Biochemist: The starting design is an antibody Fv against homoserine dehydrogenase from a Gammaproteobacteria bacterium.

Target sequence, possibly a single domain: MSDIPIMSIEDVETACYLRMNALDQPGVLAEVSEVFAQHNISLEAVLQKEPAEGADKVHLVLLTKKVTESNINAAIAEVESFDEIEGSVARIRLEHLD

Starting design: VH: EVQLQQSGAELVRPGALVKLSCKASGFASGLKKAHWVKQRPEQGLELIGWIAPKSGLVIYDPKFQDKASITADTSSNTAYLQLSSLTSEDTAVYYCARRRFFSLKYWGQGTTLTVSS VL: DIKMTQSPSSMSASLGESVTITCKASRDVSKLLSWYQQKPWKSPKTLIYYADNLADGVPSRFSGSGSGQDYSLTISSLESDDTATYYCLQKKGSLVTFGSGTKLELK

This is the structural model for those sequences.
């Protein structure tokens, strides 16, 4: 019999594209970035898009390196818990889109 | 208009269990996040932990991991703090608070817990 | 685990004076630090967020400064209403950590 362990879905590692809307306030990117660091998620790219005319919110786009499903879910849940984050974090798993 | 309303004072005996409540009202997002903070006389403020009810994520300060249980009921916008195996060291004022990015901006009025034999 | 060292633990000052309270973090907190005022028998009130931003409704005689590990709160032109205990709070991690507090009394 094989010694190879059976991996659960929560142990699968994928890179993710994440998009969220945040209030345009000093330090918003620093706070979001710290949440990801606390969950051991390395970021490959970070983009803060200029808001539309008259908007008080910015779009934040993050591209993560490979991360377990459990770690990314915990980070997203924490980010979504802030009043400054509007709605849900949109997620696209990149390894399925080769 | 926004308010965090906490349950009334409690007087309990050592070894007992108590459940404190914090109801959020006036927030457009309802109960999105709640922090619990302990303040003993002369000891300052200590974080117990916090909950994000939508996901069920709960984070405890390690000092309180075996003492406290934080839960929430989204239908009533109420967070709860349960404290077990009470001793005189648990005598304190307990606050609920709601964090914004860089501050615990909204605070409840506090609940005094007295553990006395 | 980030430790906050707040000083002084207490102070006395006269009306109209300026005072400065300091907090030192055990490591860089990247300006993720706030200041609170607590009067006797009341819950804390936010004064300063993100190290140097004044919270809504707070008089401009309160100001914050600092970066990295070193932060300060300055209260200029002290008024009798400023008698309170002041706390710093770091929020770089998921678990926030309070300073030990500074009790300010006016002569």
């Amino acid at each position: 019999m094989s010694d190879i362990p059976i991996m659960s879905i929560e142990d699968v590692e994928t890179a993710c594209y994440l998009r969220m809307n945040a209030l345009d306030q000093p330090g918003v990117l620093a706070e979001v970035s710290e949440v990801f660091a606390q969950h051991n998620i390395s970021l490959e790219a970070v983009l803060q898009k200029e808001p539309a005319e008259g908007a008080d919110k910015v779009h934040l786009v993050l591209l993560t390196k490979k991360v377990t499903e459990s770690n990314i879910n915990a980070a997203i849940a924490e980010v979504e818990s802030f009043d400054e984050i509007e709605g849900s974090v949109a997620r696209i798993r990149l390894e399925h889109l080769d | 208009e926004v308010q965090l309303q906490q349950s009334g004072a409690e007087l309990v005996r050592p070894g007992a269990l108590v459940k404190l409540s914090c109801k959020a009202s006036g927030f457009a997002s309802g109960l999105k996040k709640a922090h619990w903070v302990k303040q003993r006389p002369e000891q300052g403020l200590e974080l117990i932990g916090w909950i994000a009810p939508k996901s069920g994520l709960v984070i405890y300060d390690p000092k309180f991991q075996d003492k406290a249980s934080i839960t929430a009921d989204t239908s009533s916008n109420t967070a709860y703090l349960q404290l077990s195996s009470l001793t005189s060291e648990d005598t304190a004022v307990y606050y609920c608070a709601r964090r914004r990015f860089f501050s615990l901006k909204y605070w409840g009025q506090g609940t005094t817990l007295t553990v006395s034999s | 685990d980030i430790k906050m060292t707040q000083s002084p633990s207490s102070m006395s000052a006269s009306l109209g004076e300026s005072v400065t309270i300091t907090c030192k973090a055990s490591r860089d907190v990247s300006k993720l630090l706030s200041w609170y005022q607590q009067k006797p028998w009341k819950s804390p009130k936010t004064l300063i967020y993100y190290a140097d931003n004044l919270a809504d409704g707070v008089p401009s005689r309160f100001s914050g400064s600092g970066s990295g590990q070193d932060y300060s709160l300055t209260i200029s032109s002290l008024e009798s209403d400023d008698t309170a205990t002041y706390y710093c709070l770091q929020k770089k991690g998921s678990l926030v950590t309070f300073g030990s507090g500074t009790k300010l009394e006016l002569k």

How does it sit?

Structural biologist: All structures and binding effects here are computed, not measured. Numbering is sequential along each chain; binder residues carry VH or VL, and the rest are the target's.

The Fv meets an acidic surface. VH Arg98, VH Arg99 and VH Arg100 form salt bridges with Asp83, Glu31 and Glu84, respectively, while VH Lys32 hydrogen-bonds to the backbone of Phe82 and Ile85. VH Phe101 and VH Phe102 lie against Glu31 and its neighbours, and VL Lys92 rests on Glu34.

Biochemist: What is the expected binding outcome of VH p.Trp50Leu/p.Leu57Thr?

Structural biologist: Both original residues lean on helical Glu78. Binding is predicted to diminish, so the start remains the running best. No reliable pose emerges, but smaller side chains may cover that helix less well.

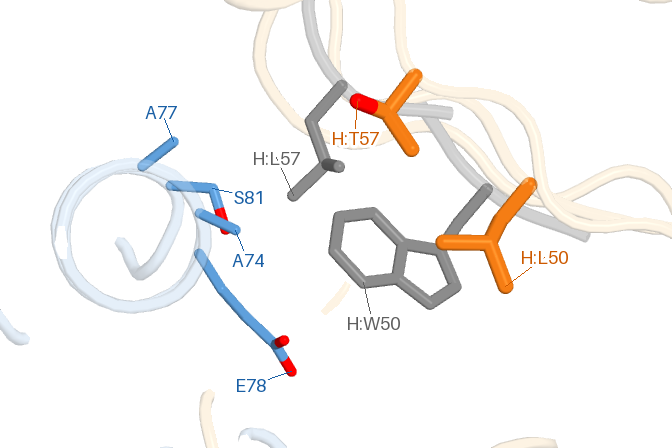
VH p.Trp50Leu/p.Leu57Thr near target Glu78 and Ser81, with old side chains gray, new ones orange and target residues blue. Throughout, dashed lines are the polar contacts of just the one model drawn; the text follows the consensus of the predictions, so the two can differ.

Biochemist: Should VH p.Lys32Leu/p.Arg98His go into the affinity-maturation round?

Structural biologist: The lysine bonds to the Phe82 and Ile85 backbone, and the arginine pairs with Asp83. No; the change seems to undermine predicted binding. The pose is uncertain, though leucine's side chain cannot donate hydrogen bonds and mostly neutral histidine probably suits aspartate less well.

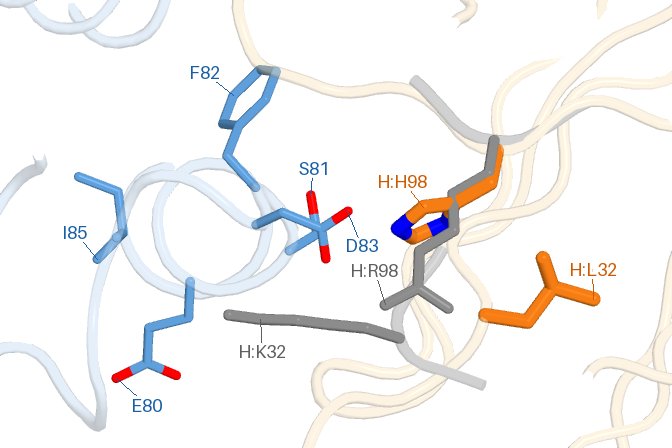
VH p.Lys32Leu/p.Arg98His laid onto the earlier design's pose, beside target Phe82, Asp83 and Ile85.

Biochemist: What consequence does VL p.Leu32Phe/p.Ser94Ala have for binding?

Structural biologist: The leucine grazes Glu31 and Glu34, the serine Gln38 and Glu78. Essentially none is predicted, so neither mutation is kept. Phenylalanine settles against Glu31 while alanine stays peripheral, apparently adding little overall.

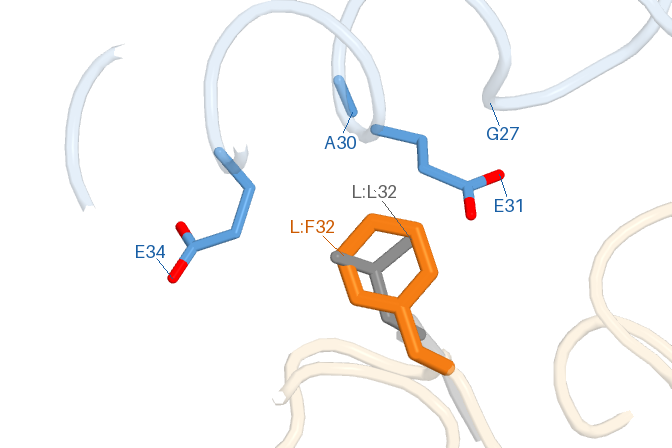
VL p.Leu32Phe beside target Glu31 and Glu34.

Biochemist: What is expected from VL p.Leu32Lys/p.Tyr50Phe?

Structural biologist: The leucine skims Glu31 and Glu34, and the tyrosine lies over Gly27. Probably diminished binding, by the prediction. Without a dependable pose, I cannot say whether the added charge or the missing hydroxyl matters.

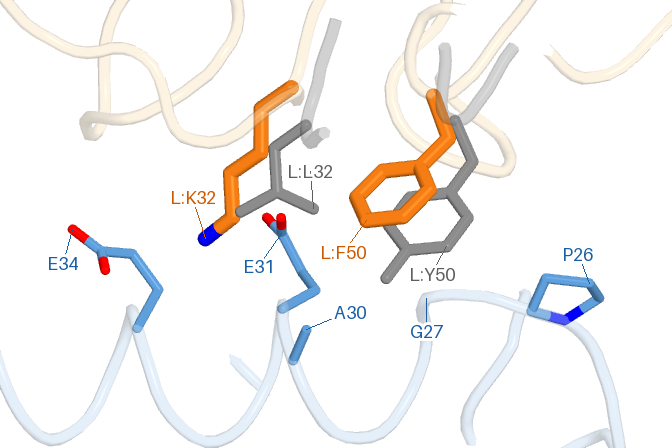
VL p.Leu32Lys/p.Tyr50Phe near target Gly27, Glu31 and Glu34.

Biochemist: Should VH p.Ala52Gln/p.Arg100Lys go forward?

Structural biologist: The alanine just reaches Ser81, and the arginine pairs with Glu84. No; modelled binding falls. The placement is unresolved, but glutamine might crowd the interface, or lysine might reproduce arginine's contacts poorly.

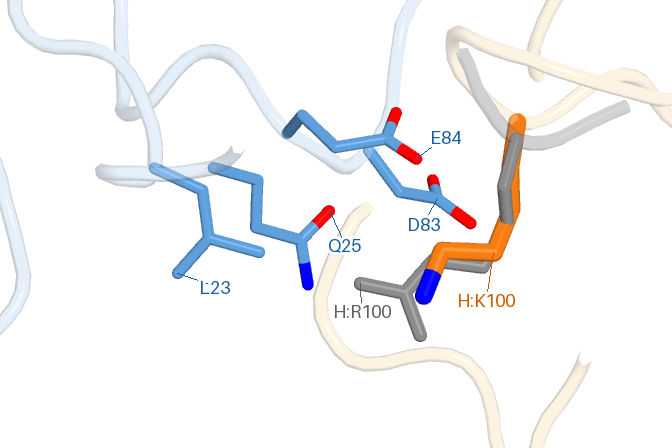
VH p.Arg100Lys beside target Asp83 and Glu84.

Biochemist: What does VH p.Ser29Thr/VL p.Asn53Gln do to binding?

Structural biologist: The serine brushes Asp83, the asparagine Pro26. Predicted binding is about unchanged, and the start stays. Threonine hydrogen-bonds to Asp83 while glutamine finds no lasting partner; an exposed bond may gain little over bonding to water.

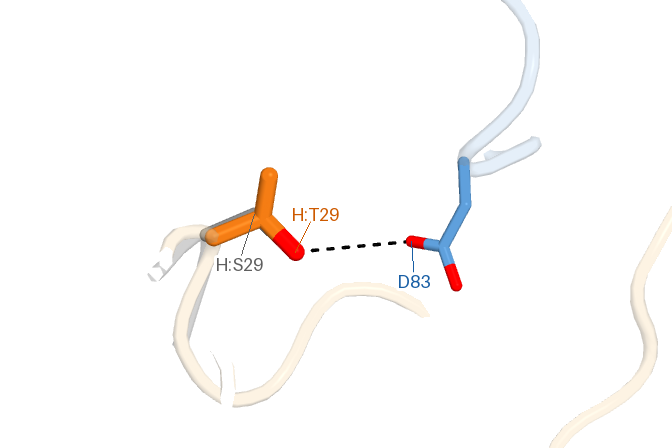
VH p.Ser29Thr beside target Asp83.

Biochemist: What is the expected outcome of VH p.Phe102Leu/VL p.Leu32Phe?

Structural biologist: VH Phe102 covers Gly27 and Glu31, while VL Leu32 grazes Glu31 and Glu34. Binding is predicted to improve, making this the running best. VH Leu102 keeps both partners, and VL Phe32 spreads across Ala30, Glu31 and Glu34. Meanwhile, VH Trp50 loses its packing with Glu78, as does VH Phe101 with Val28 and Glu84. The smaller leucine may let the new ring fit the helix, but neither mutation is tested alone.

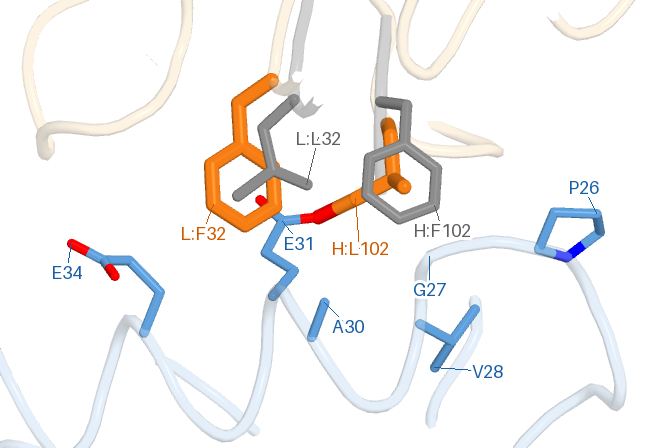
VH p.Phe102Leu/VL p.Leu32Phe around target Gly27, Ala30, Glu31 and Glu34.

Biochemist: Should VL p.Phe32Tyr join the maturation round?

Structural biologist: That ring covers Ala30, Glu31 and Glu34. No; it seems to weaken predicted binding. There is no trustworthy pose, but the hydroxyl may be costly to bury against this helix.

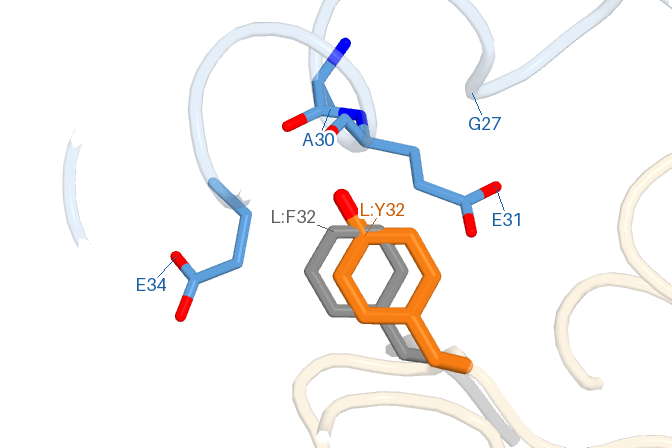
VL p.Phe32Tyr beside target Ala30, Glu31 and Glu34.

Biochemist: What consequence does VL p.Phe32Val/p.Ser94Tyr have?

Structural biologist: The phenylalanine lies on that helix, and the serine hardly reaches Gln38 and Glu78. Computed binding becomes much weaker. The pose is unsettled; valine may leave a gap, tyrosine may crowd the edge, or both.

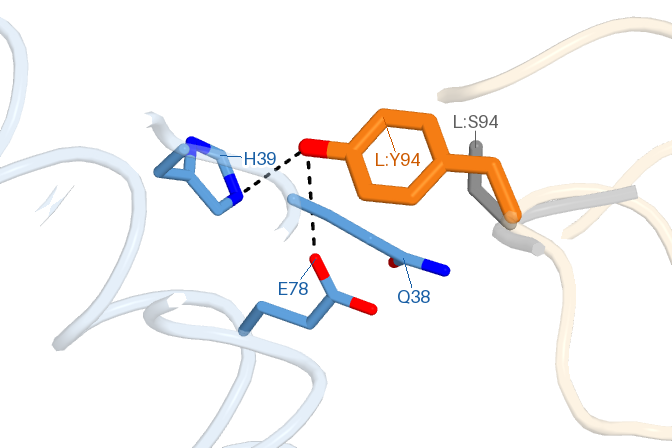
VL p.Ser94Tyr near target Gln38, His39 and Glu78.

Biochemist: What outcome is expected for VH p.Arg100Ile?

Structural biologist: In the running best, this arginine rests against Asp83. Binding is predicted to diminish. Isoleucine keeps that contact and VH Trp50 regains Glu78, but VH Arg99 loses a salt bridge to Glu84. A branched hydrophobic residue may distort the loop beside these acids.

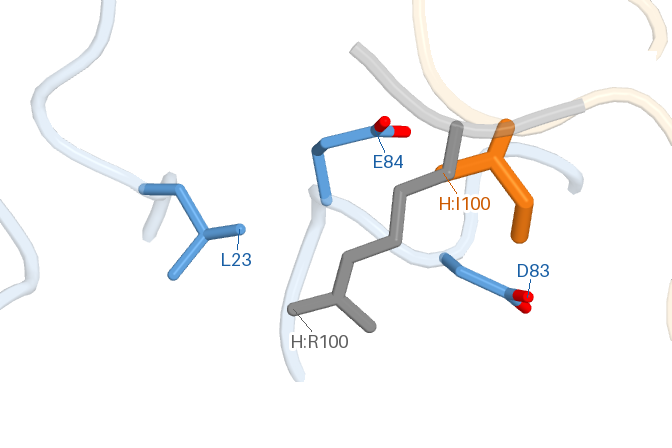
VH p.Arg100Ile beside target Asp83 and Glu84.

Biochemist: Should VH p.Phe101Asn/VL p.Ser94His go in?

Structural biologist: The phenylalanine now lies against Gln25, its backbone bonded to Glu84; the serine skims Gln38 and Glu78. Optional; predicted binding seems unaffected, and the running best stands. Asparagine hydrogen-bonds to Gln25 and preserves the backbone bond, while histidine stays marginal. A polar contact may substitute for the ring's packing.

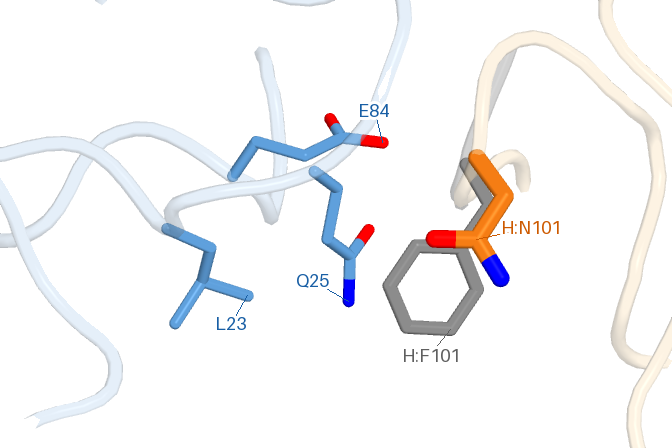
VH p.Phe101Asn near target Gln25 and Glu84.

Biochemist: How does VH p.Lys33Gln/p.Leu57Tyr affect binding?

Structural biologist: The lysine rests on Ser81, and the leucine now lacks a steady partner. Modelled binding becomes stronger, so both mutations are carried forward. Glutamine adds a hydrogen bond to Ser81, and tyrosine reaches Ala74. VH Ser29 also bonds to Asp83, VH Lys32 bonds to the Glu80 backbone, and VH Trp50 returns to Glu78, although VL Lys91 loses a salt bridge to Glu31. Closer seating along the Ala74 to Ser81 helix plausibly explains the gain.

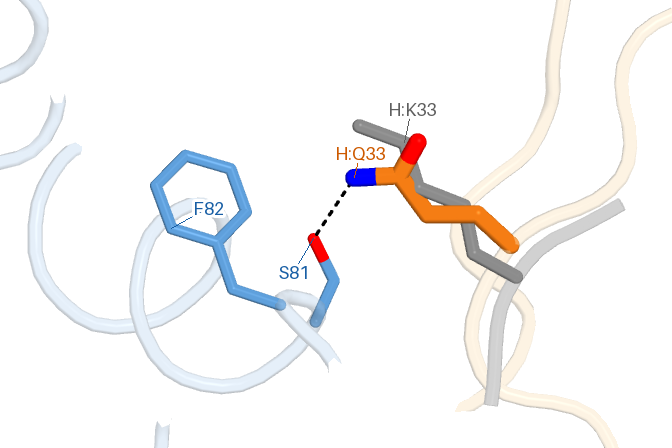
VH p.Lys33Gln beside target Ser81 and Phe82.

Biochemist: What is the expected outcome of VH p.Arg100Gly?

Structural biologist: The arginine still leans on Asp83. Probably improved binding, by the prediction, and this becomes the running best. Glycine only grazes Asp83 and Glu84. VL Ser94 gains a hydrogen bond to Glu78, but the new VH Ser29 and VH Lys32 bonds disappear, as does the VH Phe101 backbone bond to Glu84. The contacts don't explain the improvement.

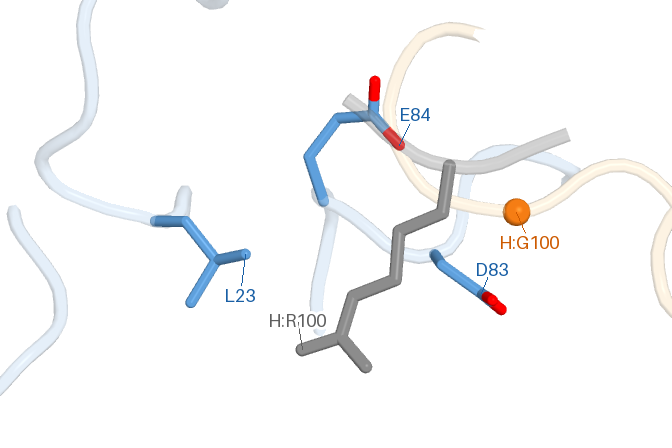
VH p.Arg100Gly beside target Asp83 and Glu84.

Biochemist: Should VH p.Ala34Ile/p.Gly100Arg/p.Phe101Leu enter the round?

Structural biologist: The alanine has no steady target contact, the glycine brushes Asp83 and Glu84, and the phenylalanine covers Gln25, Val28 and Glu84. Yes; predicted binding rises, and all three are kept. Isoleucine stays off the target, arginine returns to Asp83, and leucine nestles against Gln25 and Glu84 with the backbone bond restored. The VH Ser29 and VH Lys32 bonds return, VH Gln33 bonds to Ser81 backbone to backbone, and VL Ser94 loses its Glu78 bond. The loops may settle better together, but no single mutation can take the credit.

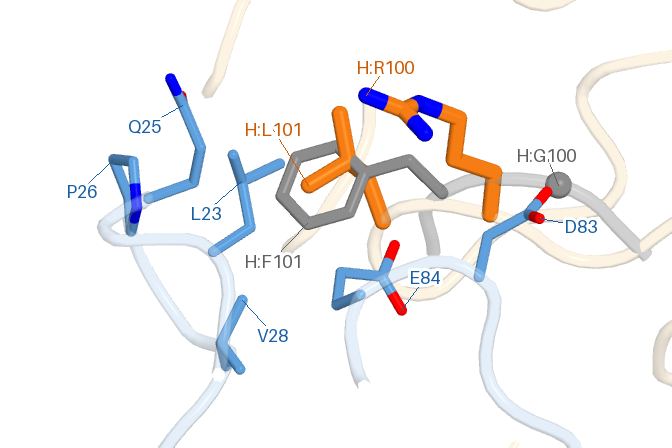
VH p.Gly100Arg/p.Phe101Leu near target Gln25, Asp83 and Glu84.

Biochemist: What consequence does VH p.Ser55Val/VH p.Arg98Tyr/VL p.Phe32Tyr have?

Structural biologist: The serine skims Ala77, the arginine pairs with Asp83, and the phenylalanine covers Ala30, Glu31 and Glu34. Predicted binding becomes far weaker. Valine meets Glu80, VH Tyr98 hydrogen-bonds to Asp83, and VL Tyr32 bonds to the Ala30 backbone. VH Arg100 takes over the Asp83 salt bridge, but VH Ser29, VH Gln33 and VH Trp50 each lose an interaction. The new bonds may not repay those losses and the burial of a hydroxyl.

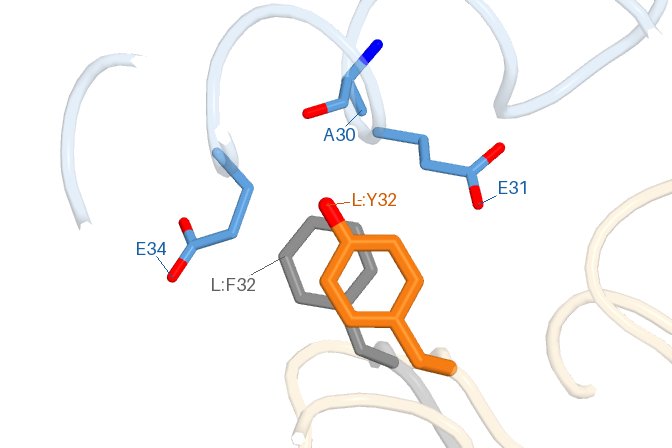
VL p.Phe32Tyr against target Ala30, Glu31 and Glu34.

Biochemist: What is expected from VH p.Val58Thr/VL p.Asn53Gln?

Structural biologist: The valine has no stable target partner, and the asparagine now rests on Pro26. Computed binding is probably unchanged, so neither mutation is kept. Threonine stays off the target, glutamine only brushes Pro26, and VL Lys91 loses its re-formed Glu31 salt bridge, apparently at little cost.

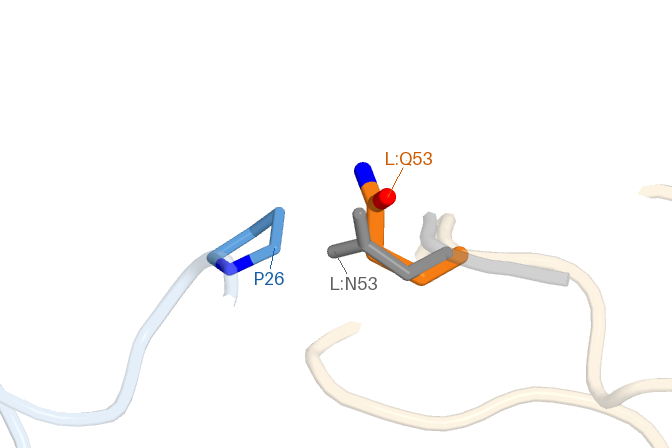
VL p.Asn53Gln beside target Pro26.

Biochemist: Should VH p.Leu101Tyr/VL p.Lys91Glu go forward?

Structural biologist: The leucine touches Gln25 and Glu84, and the lysine bridges Glu31 and Glu78. No; predicted binding drops sharply. Tyrosine keeps Gln25 and the backbone bond to Glu84, but glutamate finds no steady partner. Despite some new contacts elsewhere, VL Lys92 loses its Glu34 salt bridge and VH Lys32 its Phe82 backbone bond. Repulsion from the target's acids is a likely cause, though the tyrosine may contribute.

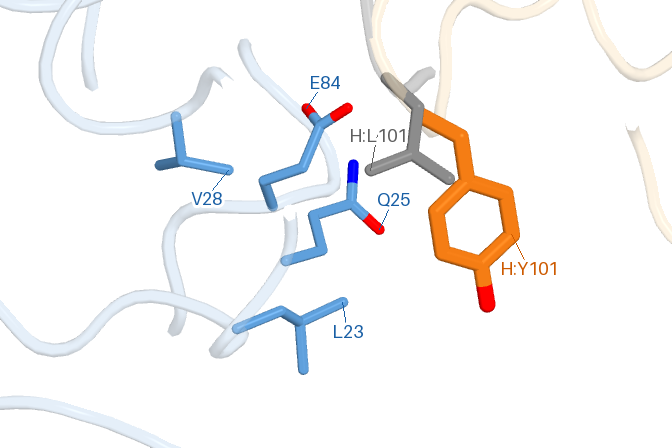
VH p.Leu101Tyr near target Gln25, Val28 and Glu84.

Biochemist: Which design is best overall?

Structural biologist: The one carrying VH p.Lys33Gln/p.Ala34Ile/p.Leu57Tyr/p.Phe101Leu/p.Phe102Leu and VL p.Leu32Phe, which is predicted to bind far better than the start and has a confidently modelled interface.

Final design: VH: EVQLQQSGAELVRPGALVKLSCKASGFASGLKQIHWVKQRPEQGLELIGWIAPKSGYVIYDPKFQDKASITADTSSNTAYLQLSSLTSEDTAVYYCARRRLLSLKYWGQGTTLTVSS VL: DIKMTQSPSSMSASLGESVTITCKASRDVSKFLSWYQQKPWKSPKTLIYYADNLADGVPSRFSGSGSGQDYSLTISSLESDDTATYYCLQKKGSLVTFGSGTKLELK

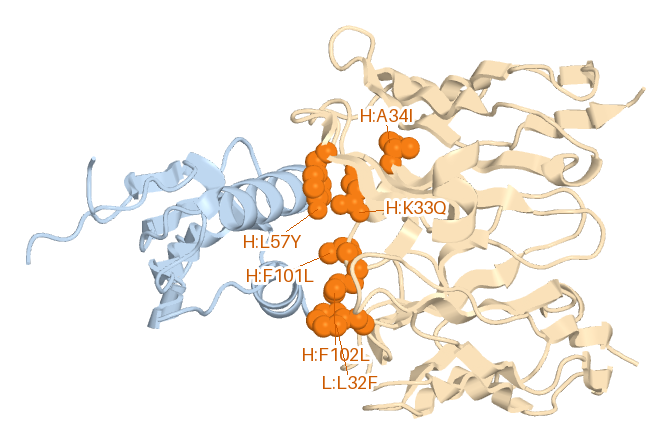
The whole final complex, with the target pale blue, the binder pale orange and side chains that differ from the start as orange spheres.

Biochemist: What does this target want from a binder?

Structural biologist: The predictions favor positive charges facing its acids: VH Arg98 at Asp83, VH Arg99 at Glu31 and Glu84, VH Lys54 at Glu80, VL Lys91 at Glu31 and Glu78, and VL Lys92 at Glu34. They also favor hydrogen-bonding side chains along Glu80 to Ile85, supplied by VH Lys32 and VH Gln33.

Aromatic rings suit the helices, with VL Phe32 over Ala30 to Glu34, VH Trp50 on Glu78, and VH Tyr57 against His39, Ala74 and Ala77. Leucine suffices at VH 101 and VH 102, while VH 100 accepts glycine or arginine, depending on its neighbours.

The clearest things to avoid are tyrosine at VL 32 and isoleucine at VH 100, each predicted to weaken binding alone. From combined mutations only, the predictions also discourage shrinking VH Trp50 or VL Phe32, neutralizing VH Lys32 or VH Arg98, and placing an acid at VL 91.